The binder covered a largely helical face of the colicin D immunity protein domain-containing protein from Opitutus sp. ER46, a surface on which phenylalanines lay among basic and acidic side chains. The structures and outcomes described here were all predicted by computation, and none was checked by experiment.

Target sequence: MSRPLGILEEGKMKKIHKDCIKKYIELIGQYDSGDIDASAFEVLYIRKFKRESIDLPKDVFEELDRLFGDVDAYSPDDRDRVIGSIDEGALRMSAKRTLSALRLVCGIT

Starting design, a 92-residue minibinder: EEYIRRAFLSIDPKTGLLYVETQGPAPSYVIDKNGNVTPIEEPPDDVVNISDEQWNKLSEEQKEKAKEVVKELKEAGYEFRETKGFSLSLLQ

Backbone model:
Amino acid sequence: MSRPLGILEEGKMKKIHKDCIKKYIELIGQYDSGDIDASAFEVLYIRKFKRESIDLPKDVFEELDRLFGDVDAYSPDDRDRVIGSIDEGALRMSAKRTLSALRLVCGIT
Amino acid sequence: EEYIRRAFLSIDPKTGLLYVETQGPAPSYVIDKNGNVTPIEEPPDDVVNISDEQWNKLSEEQKEKAKEVVKELKEAGYEFRETKGFSLSLLQ
């Protein structure tokens, strides 16, 4: 379970980190709002996260990595689900959790 | 430690080129069917996480070089991320 990420002193987070996090907020927000479907979100999120080269705060990275695990575990077909797979409802809840955490870290209301 | 050192194995399903994607200061790598290892900045957009089946179809040269690259990255502090459908034990 993640705890608030040092955000209690949010005015001190580096701009490069905030800019990076905002791009994740944009992508995850598109999925959360239904602007893109789970299949598109899977491809875009995995590609973006793997290409992450910025030294993010540890708690932020761990939250993004947790979502990566859920995106990787997502199975759209009930017949293909194995132990450790998740359905789209679970994926949506996981994405919403990450979206809320990232917005809080950036001070976005 | 603030520095992220994480890596993934990926494949281009159209070409059979194997990729070692890195998060951290090391470059990523592409490994061709002859086992030639080339550093790259980033893989093509359409690589996918490798599966056990795709690993088994790699040339022996690709498998051998992948294990060497994995070993070198682990010695540099990199951890390989487990992904669905691929057992990291295949890299031993």

In the starting complex, the binder's first two strands met target K50 through F8, S10, E21 and Q23, joined by N49 from a loop. Binder I4 and Q23 rested against target F61, while binder F8, R81 and T83 covered target F68. Among the target's acidic residues, D65 paired with binder R6 and R81, and D72 met binder N49, T83 and K84. The binder loop carrying P43 and D45 lay along target R47 and R51.

Round 1 combined I to E at position 4 with F to M at position 8, and the variant was predicted to show far weaker binding than the starting design. Binder I4, in a loop, had leaned on target F61, and F8, in the first strand, on target K50 and F68. The variant could not be placed reliably on the target. Poorer cover of the aromatic rings was a plausible cause, though the two substitutions were not separated.

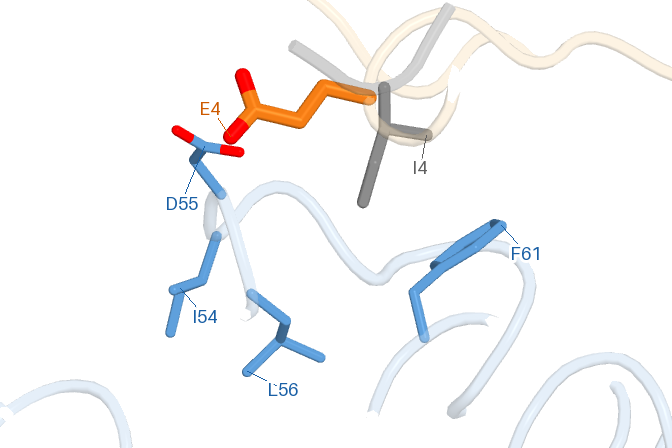
I to E at position 4, laid onto the earlier design's pose, with the old side chain in gray, the new one in orange and target I54, D55, L56 and F61 in blue. Here and below, any dashes link polar atoms that lie close in one sampled model; the text goes by what most predictions agree on, which may be fewer bonds.

In round 2, D to Q at position 45 was modelled to bind about as well as the starting design, which was retained. This loop residue gave up its salt bridges to target R47 and R51 but still lay against R47, suggesting that the charge pairing contributed little.

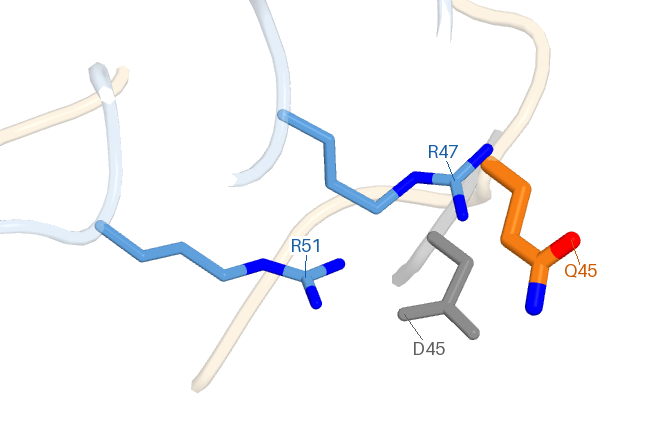
D to Q at position 45, beside target R47 and R51.

Round 3 tried D to G at position 45, which was roughly neutral for predicted binding and was not kept. A backbone hydrogen bond to target R47 replaced the aspartate's packing and salt bridges, and binder E1 came near the like-charged target D55. The aspartate again appeared dispensable, perhaps because surface salt bridges must compete with water.

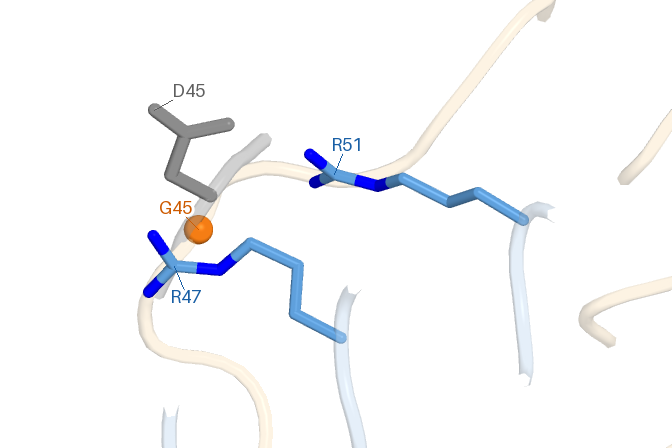
D to G at position 45, with target R47 and R51.

Round 4 paired E to Y at position 21 with Q to D at position 23, giving a variant expected to bind much more weakly than the starting design. In the second strand, binder E21 had formed a salt bridge with target K50, while binder Q23 had hydrogen-bonded to the backbone of target F49 and touched K50 and F61. No dependable binding mode emerged. Tyrosine lacks the negative charge and aspartate lacks the amide, and either loss could have mattered.

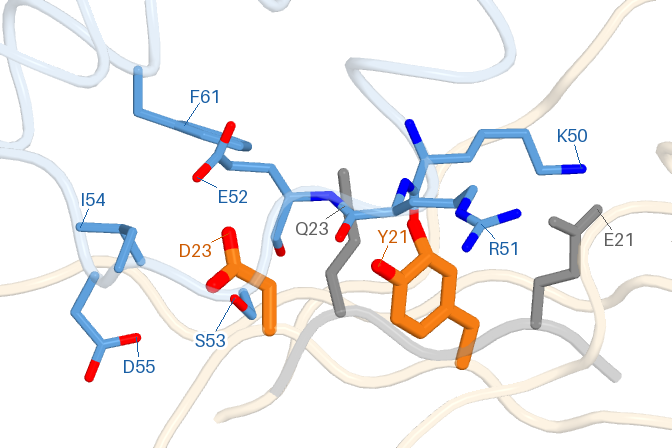
E to Y at position 21 and Q to D at position 23, near target K50, E52 and F61.

In round 5, R to E at position 81 was computed to bind far worse than the starting design. The loop arginine had lain against target D65 and F68, engaging D65 through both a salt bridge and a hydrogen bond to its backbone. The variant's placement was uncertain, but the charge reversal presumably turned attraction to D65 into repulsion.

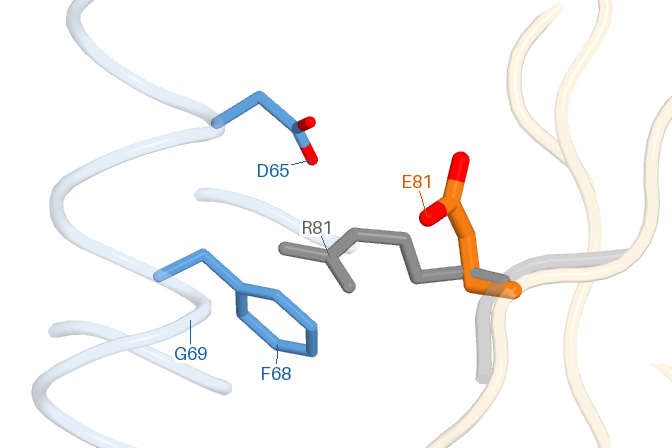
R to E at position 81, superposed on the earlier design's pose, with target D65, F68 and G69.

Round 6 brought together I to E at position 4 and K to Q at position 84, a combination that was highly detrimental to predicted binding. Binder I4 had contacted target F61, and binder K84 had rested on target D72 and A73, with a backbone hydrogen bond to D72. No credible complex was obtained. Glutamate at position 4 was shared with round 1, which made it a suspect, but it was never tried alone.

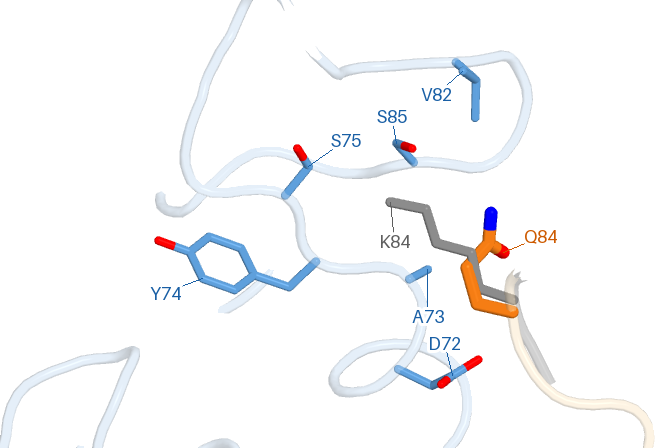
K to Q at position 84, laid onto the earlier design's pose, near target D72, A73 and Y74.

Round 7 introduced E to L at position 42 and E to K at position 82, and the variant was predicted to show stronger binding than the starting design. Binder E42 had only grazed target R51, whereas leucine settled against it. Position 82, also in a loop, made no lasting contact before or after. The gain may have reflected leucine meeting the arginine's aliphatic stem, or a less negative binder facing an acidic patch. Both substitutions were carried forward.

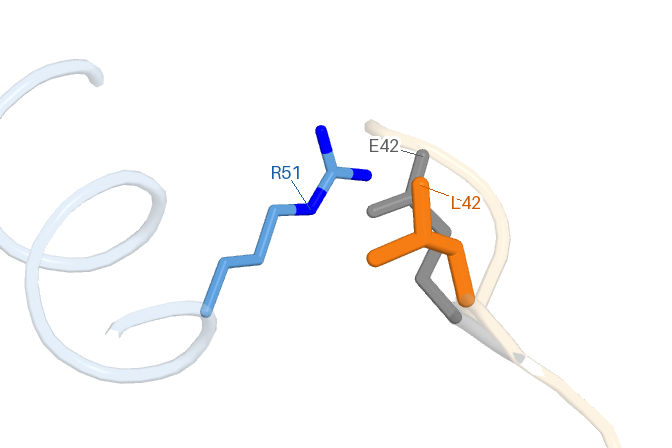
E to L at position 42, beside target R51.

In round 8, S to G at position 10 with E to D at position 21 was modelled to bind far worse than the best design so far. Glycine lost the serine's hydrogen bond to target K50, and the shorter aspartate still touched K50 but formed no salt bridge. Binder Q23 also left target F61. The lysine seemed to need polar partners within reach, although the share of each substitution was unknown.

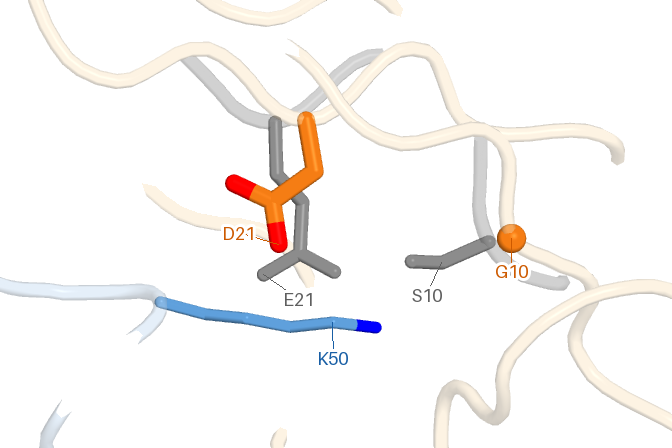
S to G at position 10 and E to D at position 21, around target K50.

Round 9 made A to I at position 7, which was beneficial for computed binding and was kept. Neither residue at this first-strand position held a steady contact with the target. Nearby, however, binder Y3 gained contact with target L56, binder I4 reached target K58, and binder R5 formed a salt bridge with target D55. Binder N49 lost its hydrogen bond to target D72. Isoleucine favors strands and may have helped to position the N-terminal segment.

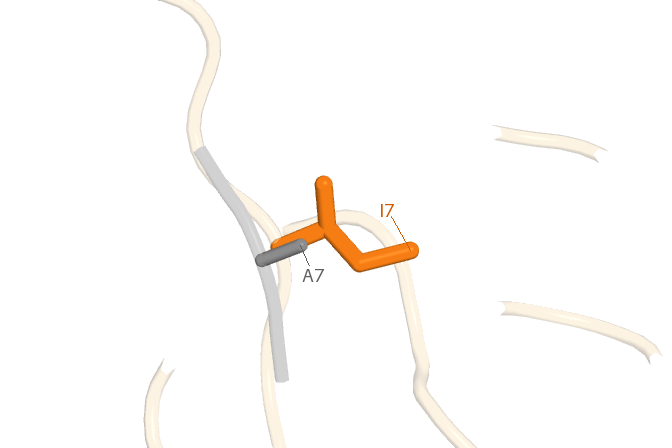
A to I at position 7, with no target residue near enough to be drawn.

Round 10 combined Q to F at position 23 with N to D at position 49, and much weaker binding than the best design so far was expected. Binder Q23 had hydrogen-bonded to the backbone of target F49 while fitting among F49, K50 and F61, and binder N49 had hydrogen-bonded to target K50. The variant had no well-defined position on the target, so loss of the glutamine's hydrogen bond remained only a possible explanation.

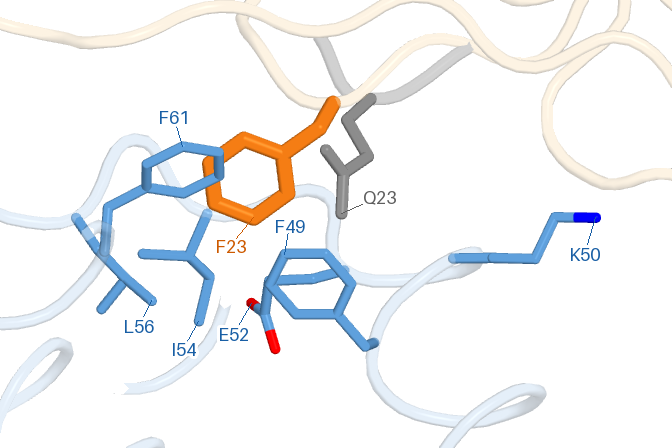
Q to F at position 23, among target F49, K50, E52 and F61.

In round 11, V to I at position 20 was predicted to bind better than the best design so far, and it was carried forward. This second-strand residue had no persistent target contact in either form, but binder Q23 gained contact with target E52. The larger side chain may have adjusted the strand's seating within the binder, an effect the contacts could not confirm.

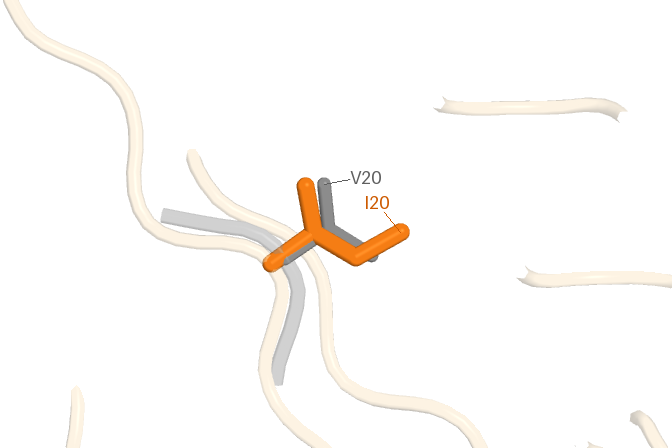
V to I at position 20, with no target residue close enough to appear.

Round 12 tried T to K at position 83, which was strongly detrimental to modelled binding. The loop threonine had nestled against target F68 and D72, and lysine exchanged this for a salt bridge to D72. Backbone hydrogen bonds from binder G24 to target E52 and from binder K84 to target D72 disappeared, as did contact between binder I4 and target K58. The new charge pair apparently could not replace a close fit.

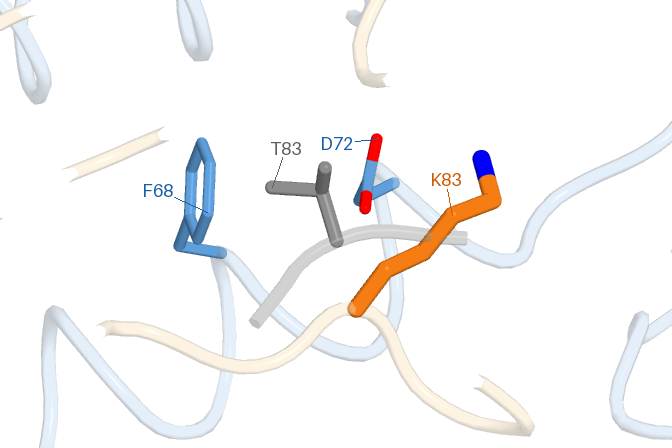
T to K at position 83, with target F68 and D72.

Round 13 joined F to Y at position 8 with Q to F at position 23, for which far weaker binding than the best design so far was predicted. The tyrosine kept contact with target F49 and F68, traded K50 for F61 and hydrogen-bonded to D65. The new phenylalanine lay against target F49, E52 and F61 without the glutamine's hydrogen bond. Despite gains elsewhere, including a salt bridge from binder R6 to target E62, binder Y3 and R5 left target D55 and binder G24 lost its bond to target E52. The added bulk may have shifted the interface.

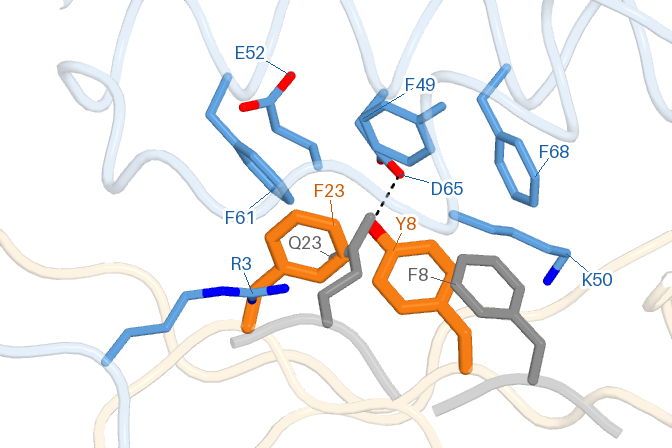
F to Y at position 8 and Q to F at position 23, with target F49, K50, E52, F61, D65 and F68.

In round 14, F to E at position 8 was computed to bind much worse than the best design so far. The ring had sat against target F49, K50 and F68, and without it no trustworthy arrangement was found. Placing a carboxylate among aromatic rings was probably costly, even with a lysine nearby.

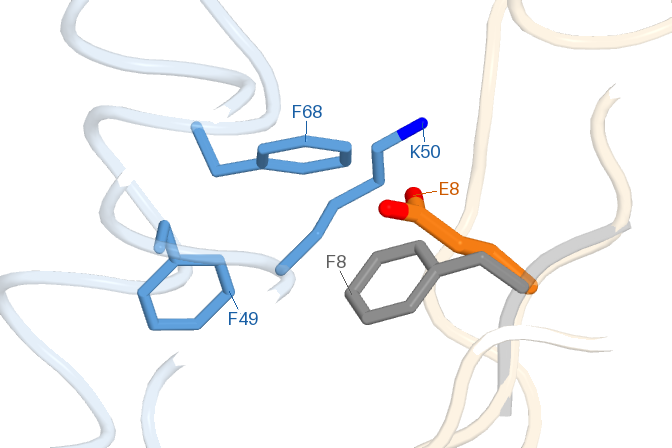
F to E at position 8, superposed on the earlier design's pose, with target F49, K50 and F68.

Round 15 made E to F at position 1, which was very harmful to predicted binding. The glutamate had made no stable contact, whereas phenylalanine reached target H17. Meanwhile, binder I4 lost target K58, and binder Q23 and G24 lost their contacts with target E52. The new peripheral contact may have drawn the binder away from its earlier seating.

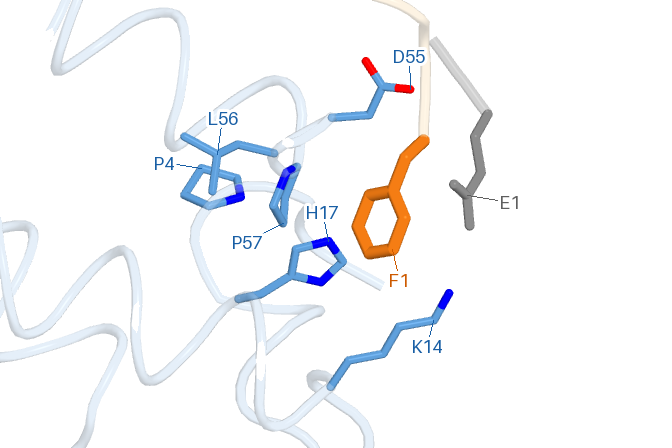
E to F at position 1, near target H17, D55, L56 and P57.

Round 16 paired Q to M at position 23 with K to E at position 84, and the variant was expected to show far weaker binding than the best design so far. Methionine touched target F49, K50 and F61 but lacked the hydrogen bond to the F49 backbone. Glutamate kept the backbone hydrogen bond to target D72 while bringing a like charge beside it. Binder I4, R5 and G24 also lost contacts. Either the missing amide or the repulsion could have been responsible.

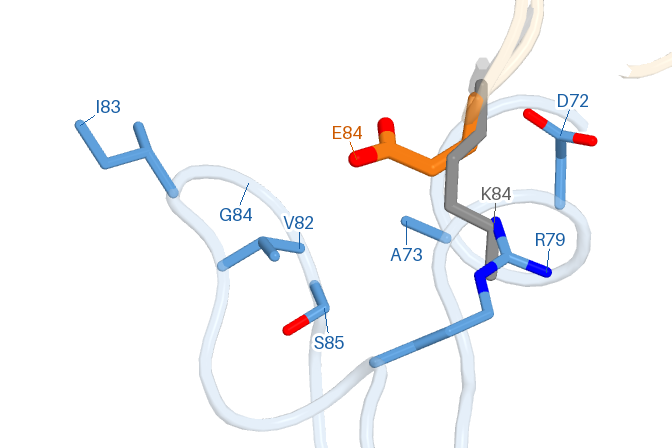
K to E at position 84, near target D72, A73 and R79.

In round 17, E to V at position 21 was modelled to bind far worse than the best design so far. Valine scarcely reached target K50, with which glutamate had packed and formed a salt bridge. Binder R5 also lost its pairing with target D55, and binder Q23 and G24 their contacts with target E52. In line with rounds 4 and 8, the position seemed to require both length and negative charge.

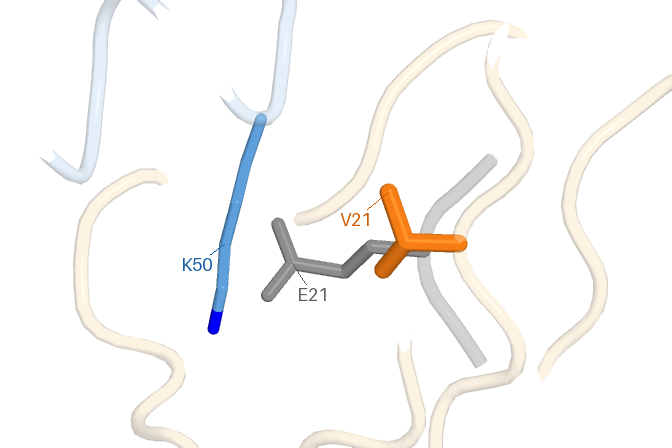
E to V at position 21, beside target K50.

Round 18 tried Q to D at position 23 alone, and it was severely detrimental to computed binding. Glutamine had hydrogen-bonded to the backbone of target F49 and rested on E52 and F61, whereas aspartate only brushed target K50, E52 and S53. Binder Y3, I4 and R5 lost contacts too. Aspartate, phenylalanine and methionine all lack glutamine's side-chain hydrogen-bond donor, a plausible common reason for the results at this position.

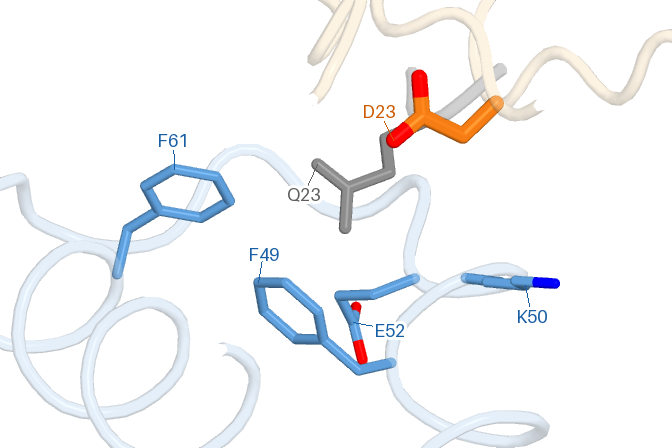
Q to D at position 23, with target F49, K50, E52 and F61.

Round 19 combined E to D at position 2 with R to A at position 6, and the variant was predicted to bind much more weakly than the best design so far. Binder E2, in the N-terminal loop, had formed a salt bridge with target K58. Binder R6, in the first strand, had lain on target F61 and paired with D65. The variant could not be positioned with any certainty. Truncating the arginine was the more drastic chemical change, but its effect was not isolated.

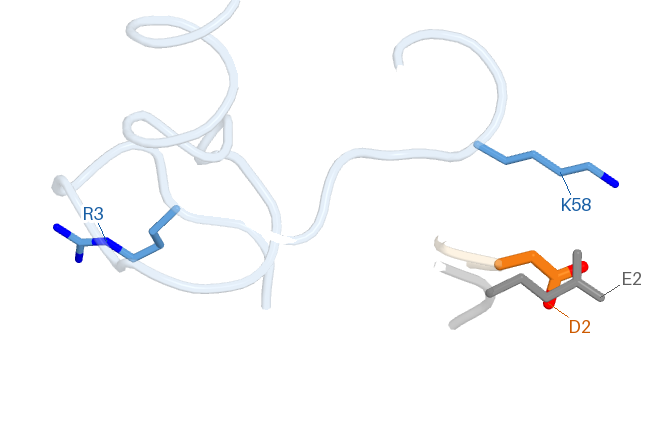
E to D at position 2, with target R3 and K58.

The best design overall came from round 11 and carried A to I at position 7, V to I at position 20, E to L at position 42 and E to K at position 82. It was predicted to bind far better than the starting design, and its interface was modelled with confidence.

Final design: EEYIRRIFLSIDPKTGLLYIETQGPAPSYVIDKNGNVTPIELPPDDVVNISDEQWNKLSEEQKEKAKEVVKELKEAGYEFRKTKGFSLSLLQ

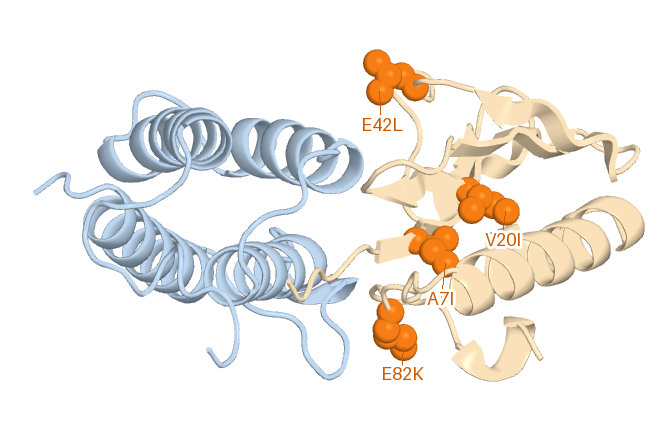
The whole final complex, with the target in pale blue, the binder in pale orange and side chains that differ from the starting design as orange spheres.

Overall, the predictions favored a binder that covered the target's aromatic residues and matched the charges around them. Target F49, F61 and F68 appeared best served by a hydrophobic residue at binder position 4, phenylalanine at 8 and a compact threonine at 83. Target K50 called for glutamate at binder position 21, supported by hydrogen-bonding residues at 10 and 49, and the target F49 backbone called for glutamine at binder position 23. Arginines at binder positions 6 and 81 suited target D65, as lysine at 84 suited target D72. Single substitutions supported the preferences at binder positions 8, 21, 23, 81 and 83, while the others rested on paired changes.

The predicted gains came from outside this core, with isoleucines at binder strand positions 7 and 20, and leucine at 42 together with lysine at 82. Position 45 tolerated the loss of its charge. The predictions disfavored acids against the target's aromatic rings or its D65 and D72, shortened polar side chains around target K50, and larger residues, as at binder positions 1 and 83, that gained a new contact at the expense of established ones.